The nanobody covers a patch of a HIT domain-containing protein from the Patescibacteria group that is made mostly of loops, along with a short piece of helix near the N-terminus. The surface mixes nonpolar side chains, charged groups and exposed backbone. All structures and binding effects here are predictions drawn from computer models, and none has been measured.

Target sequence: MENCIFCKIVKKEIPCVKVYEDENFLAFLDIEPVMDGHLLIIPKEHVVWMQDAEDETISEIFKLSKKLMHAQKISLGCDYVVISVVGKDVPHFHVHLIPRLLNDKFSNWPTKKYQGEEANKIAEKISSAL

Starting nanobody (VHH) sequence: QVQLQESGGGLVQAGGSLRLSCAASGSISSIFVMGWYRQAPGKEREFVAGIFEYGVIVYADSVKGRFTISRDNDTVYLQMNSLKPEDTAVYYCAAHLVDREEGGRVETYWGQGTQVTVSS

Predicted structure:
Amino acid sequence: MENCIFCKIVKKEIPCVKVYEDENFLAFLDIEPVMDGHLLIIPKEHVVWMQDAEDETISEIFKLSKKLMHAQKISLGCDYVVISVVGKDVPHFHVHLIPRLLNDKFSNWPTKKYQGEEANKIAEKISSAL
Amino acid sequence: QVQLQESGGGLVQAGGSLRLSCAASGSISSIFVMGWYRQAPGKEREFVAGIFEYGVIVYADSVKGRFTISRDNDTVYLQMNSLKPEDTAVYYCAAHLVDREEGGRVETYWGQGTQVTVSS
């Protein structure tokens, strides 16, 4: 895509702080990180959502994520790495790898409770759409 | 709209130094990264150095250790030391703007270019 920031980074039209590159993937630092070492992994091919990507791309990006998480743990001394697929801000499939400490101060997601038959009805709606 | 004004090019002998300047004006609050590119005769334009809005700096391998990018307000500088004949090119300033409300769409504005010639 001509105006996609990640496509321009792949084409080397916009710089990035690169950590890894191969024929199909690029990994680089998020410059507004949640934590030091916050990585983004992208396929070089432009797809918007994870569910739009080829199965092989999905499989390979997660295998690459495993490799990069290991490198983050060794080099940064974090306890674990959060993997996340959000996609709201840039419509190019990207995987976040966010280093974390067991005792860091990030809040959990806000939560709610189901009432009555809400959970059962929602489960049926999702299952029926499979 | 962003306007970019370059200056500082010229002729210098190998081993010498030059300092390029790029002043940005207009709608500059959306600039995500400013930087320098160069194009030698018969070659494609290539990235040289960039500085992001939060101060992260990236250099091309060919200039690392010899060139230094810096920013003072809306002006970006490229200090070029230990110049080589292969650094001869037209140097362009660029500003990349990202519209975060438009799904990270990028617009790029270019300066007019300034000639750098390094004689052997």

Residues are numbered sequentially along each chain, not by an antibody scheme. Each mutant is compared with the parent sequence, meaning the best design up to that point.

The first mutant is Y54→N in the binder's CDR2, where the tyrosine lies against target E32 and hydrogen bonds to it. With Y54→N in place, predicted binding is stronger than for the starting design. The asparagine gives up E32 and instead hydrogen bonds to the backbone of target I31, which its short polar side chain may be better placed to reach. This mutant becomes the parent sequence.

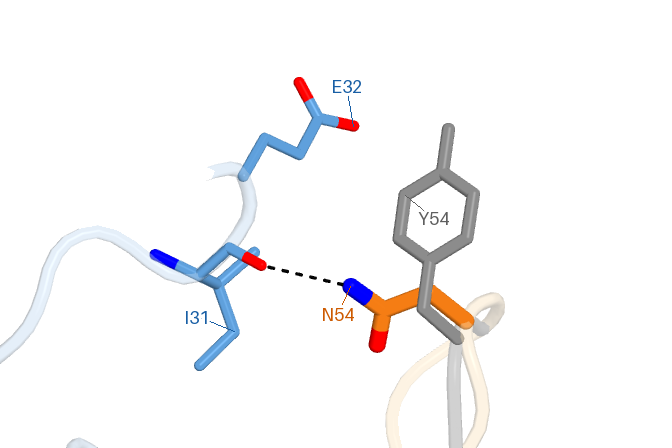
Y54→N beside target I31 and E32, with the old side chain in gray, the new one in orange and target residues in blue. Here and below, any dashes link polar atoms that lie close in one sampled model; only those that persist from model to model count as bonds in the text.

Next door, E53→Y replaces a binder glutamate that sits close to target E32, another negative charge. The change raises the computed affinity. Y53 rests against E32 and hydrogen bonds to it, so a likely repulsion gives way to a favorable contact. The parent sequence now carries Y54→N/E53→Y.

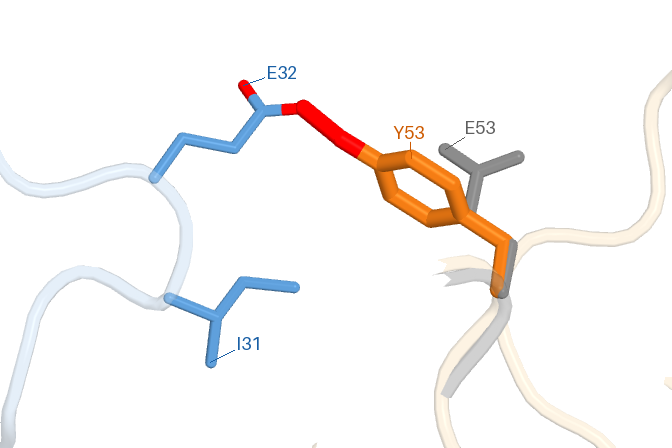
E53→Y with target I31 and E32.

In CDR3, V106→P replaces a valine that touches target I5, K8 and I14 and forms a backbone-to-backbone hydrogen bond with target N3. In the model, the change seems to do nothing for affinity, and valine stays. Proline, which has no backbone NH, loses the hydrogen bond and the I14 contact but fits against N3, C4, I5 and K8. That packing may offset the losses.

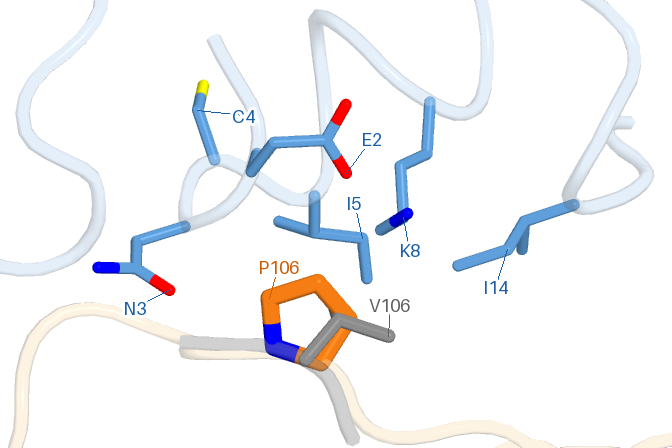
V106→P with target N3, C4, I5, K8 and I14.

V106→Y puts an aromatic ring in place of the same valine, by target N3, I5, K8 and I14. This change decreases the binder's predicted affinity and is dropped. Tyrosine keeps K8 and I14 but loses both N3 and I5. Since proline does without the hydrogen bond, the likelier problem is a ring too bulky to settle against the start of the helix.

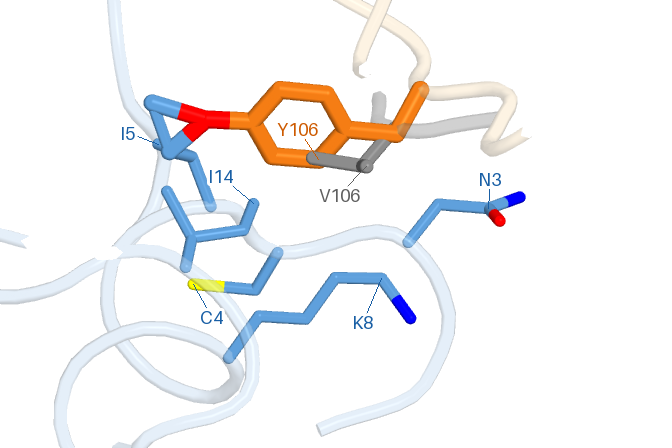
V106→Y with target N3, I5, K8 and I14.

F32→G removes the CDR1 ring that lies against target I5 and I31. Modelled binding gets worse, so the parent sequence keeps F32. Glycine makes no lasting contact with the target, and the loss of nonpolar cover over the two isoleucines probably accounts for the drop.

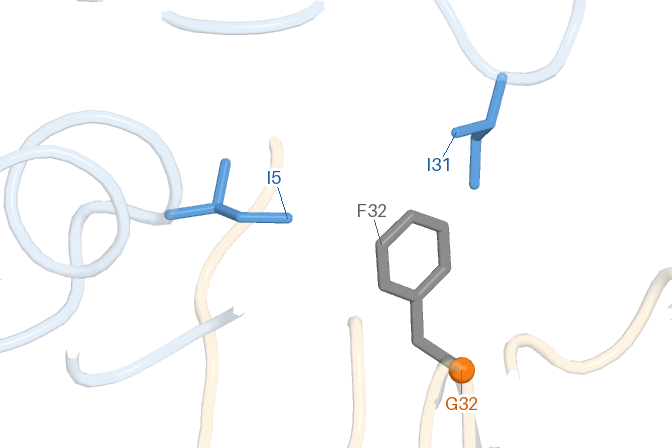
F32→G with target I5 and I31.

V56→Y enlarges a CDR2 residue that only grazes target V17 and I31. Following this change, the binder is expected to hold the target less tightly, and it is not carried forward. The tyrosine does pack against I31, so the contacts alone do not explain the result.

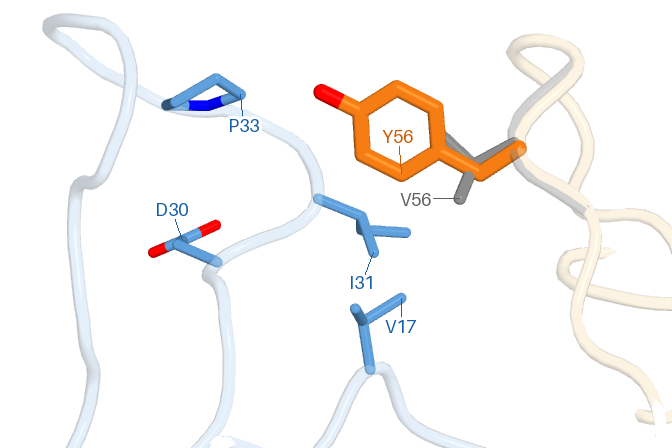
V56→Y with target V17 and I31.

F32→Y adds a hydroxyl to the CDR1 ring over target I5 and I31. With it in place, predicted binding is about the same as for the parent sequence, which stands. Tyrosine covers the same two isoleucines, suggesting that the ring does the work and the hydroxyl adds little.

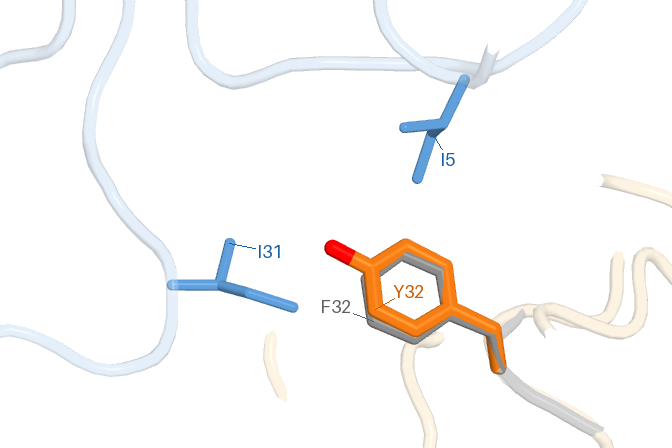
F32→Y with target I5 and I31.

V98→I lengthens a CDR3 side chain that touches target I5. This leaves the computed affinity essentially unchanged, and V98 is retained. Isoleucine still touches only I5, so its extra carbon apparently finds little more surface to bury.

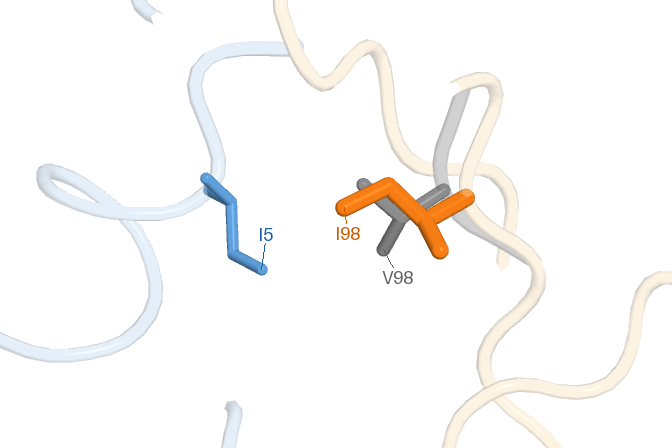
V98→I with target I5.

F52→N swaps a CDR2 ring, in contact with target P15 and I31, for a small amide. The change seems to hurt predicted binding badly and is discarded. Asparagine still reaches I31 but loses P15. Aromatic rings stack well against proline, and a short polar group is probably a poor substitute between these two nonpolar residues.

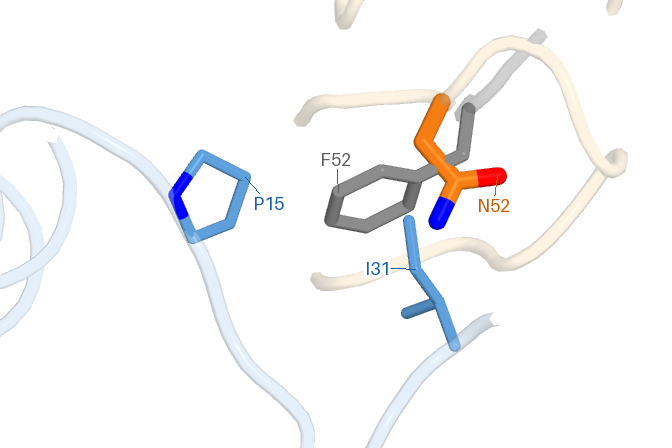
F52→N with target P15 and I31.

Also in CDR2, V58→N replaces a valine that lies against target P15 and C16. The change sharply decreases the binder's modelled affinity, so valine stays. Asparagine still touches P15 and even gains a hydrogen bond to the backbone of C16. That bond presumably cannot repay the cost of stripping water from an amide and placing it where a nonpolar side chain was.

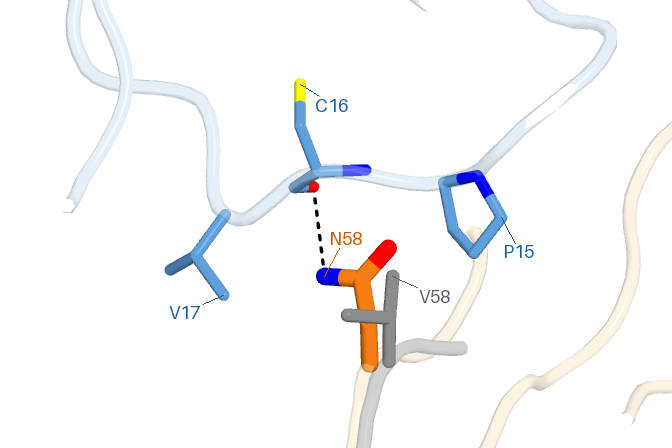
V58→N with target P15, C16 and V17.

F32→W offers a larger ring in place of the CDR1 phenylalanine on target I5 and I31. Predicted binding stays about where it was, as does the parent sequence. Tryptophan keeps both isoleucines and also reaches target E32, with no evident benefit. All three aromatic residues fare alike here while glycine falls short, which points to covering the isoleucines as the main job of this position.

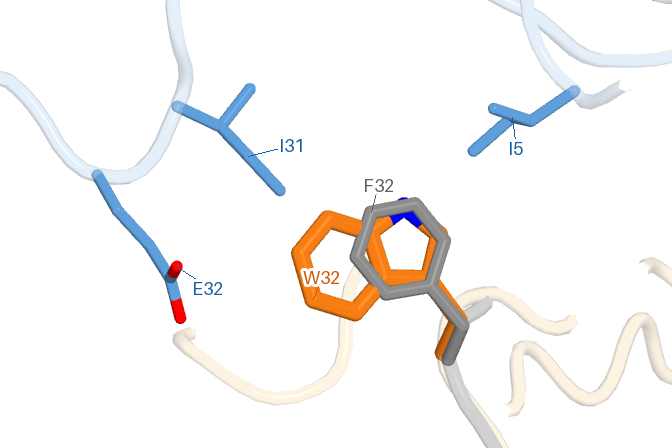
F32→W with target I5, I31 and E32.

R100→G removes a CDR3 arginine that forms a salt bridge with target E32. The mutant is expected to bind about as tightly as the parent sequence, and it is not adopted. Glycine loses the salt bridge and merely brushes target D89. The ion pair may be worth little overall, as is common when water competes for both charges.

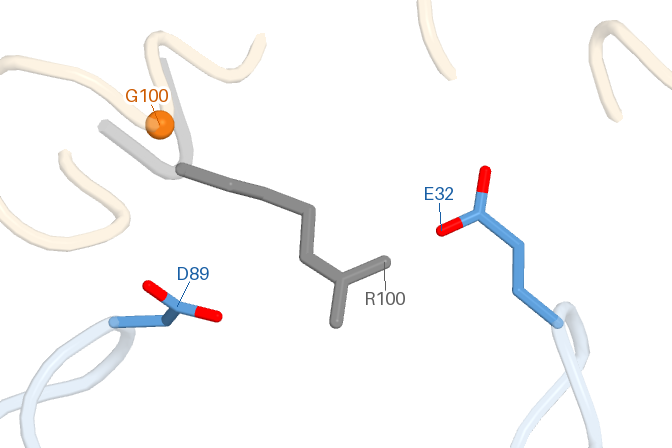
R100→G with target E32 and D89.

Y53→H changes the CDR2 tyrosine that lies against target E32 and hydrogen bonds to it. With histidine in place, computed binding roughly matches the parent sequence, so Y53 is kept. Histidine makes both of the same contacts. Either ring seems able to partner E32, though these mutants do not separate the value of those contacts from that of removing the original negative charge.

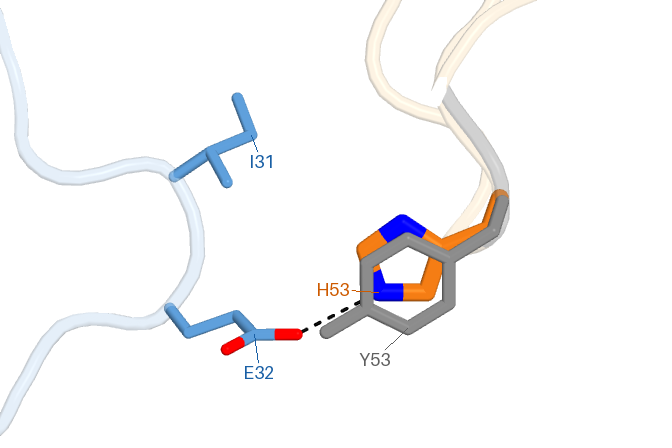
Y53→H with target I31 and E32.

G104→W puts a large side chain on a CDR3 glycine whose backbone hydrogen bonds to the backbone of target I5 and D89. The change raises the predicted affinity. Tryptophan packs against target I5, D89 and V90, while the glycine's hydrogen bonds disappear and binder V98 loses touch with I5. The surface buried by the broad indole ring probably outweighs these losses. The parent sequence becomes Y54→N/E53→Y/G104→W.

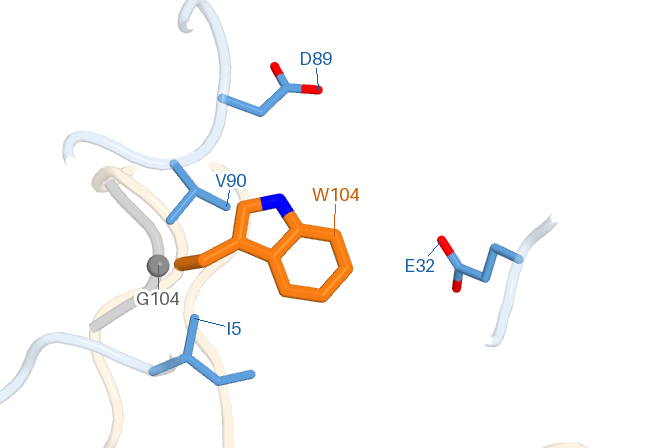
G104→W with target I5, E32, D89 and V90.

G103→A adds a methyl group to the neighboring CDR3 glycine, which has only faint contact with target D89, V90 and P91. The change seems to do nothing to modelled binding and is left out. Alanine rests against P91, but the contact is probably too small to matter.

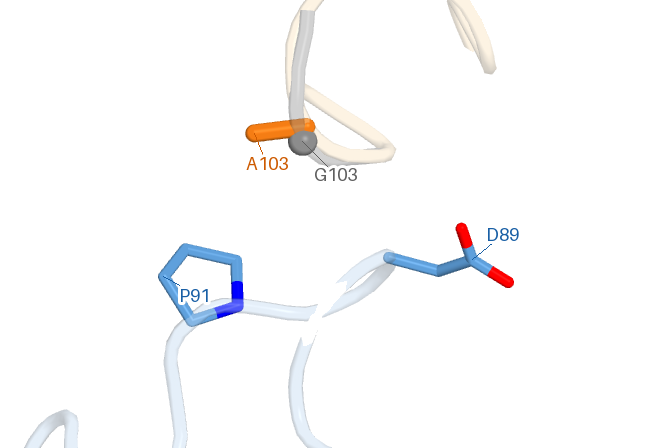
G103→A with target D89 and P91.

G103→S tries a small polar side chain on the same glycine, at the fringe of target D89, V90 and P91. It does not appreciably alter the binder's predicted affinity, and glycine remains. Serine touches P91 as alanine does, with no hydrogen bond to the target, so this position appears to tolerate small residues without gaining from them.

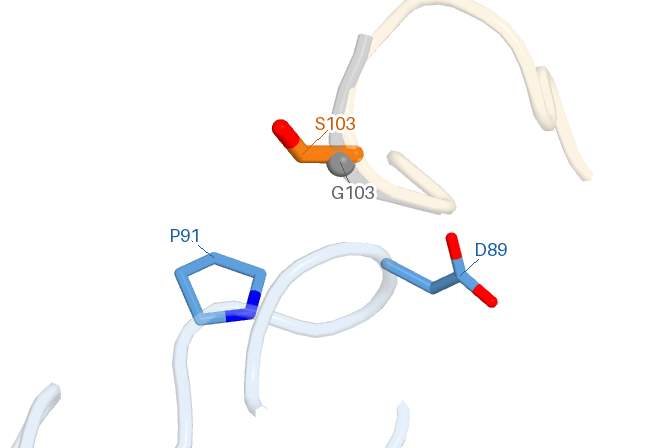
G103→S with target D89 and P91.

The best design overall is Y54→N/E53→Y/G104→W. Its predicted binding is far better than that of the starting nanobody, and its interface is modelled with confidence.

Final sequence: QVQLQESGGGLVQAGGSLRLSCAASGSISSIFVMGWYRQAPGKEREFVAGIFYNGVIVYADSVKGRFTISRDNDTVYLQMNSLKPEDTAVYYCAAHLVDREEGWRVETYWGQGTQVTVSS

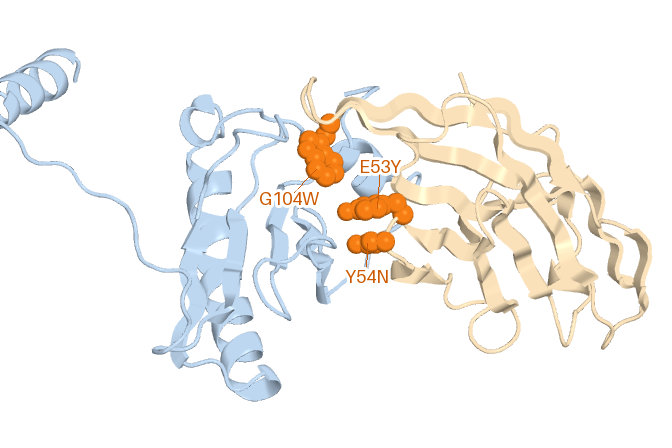
The whole final complex, with the target in pale blue, the binder in pale orange and the side chains that differ from the start as orange spheres.

The predictions favor, above all, nonpolar cover for target P15 and I31. Binder F52 spans both and V58 lies against P15, and asparagine at either position brings a large predicted loss. Binder position 32 does well with any of the three aromatic rings tried over target I5 and I31. In CDR3, the models favor tryptophan at 104, against target I5, D89 and V90, and a compact valine or proline at 106, against target I5 and K8. Binder V33 and F47 also touch P15, Y37 and H96 hydrogen bond to the backbone of target E13, and R105 touches target N3, but these positions remain untested.

Around target I31 and E32, the predictions favor uncharged hydrogen-bonding partners: tyrosine or histidine at binder position 53 for E32, and asparagine at 54 for the I31 backbone. The salt bridge from binder R100 looks dispensable, and the small changes tried at 98 and 103 make little difference. The features to avoid, by these models, are a negative charge at 53, asparagine at 52 or 58, loss of the side chain at 32, and a bulky tyrosine at 56 or 106.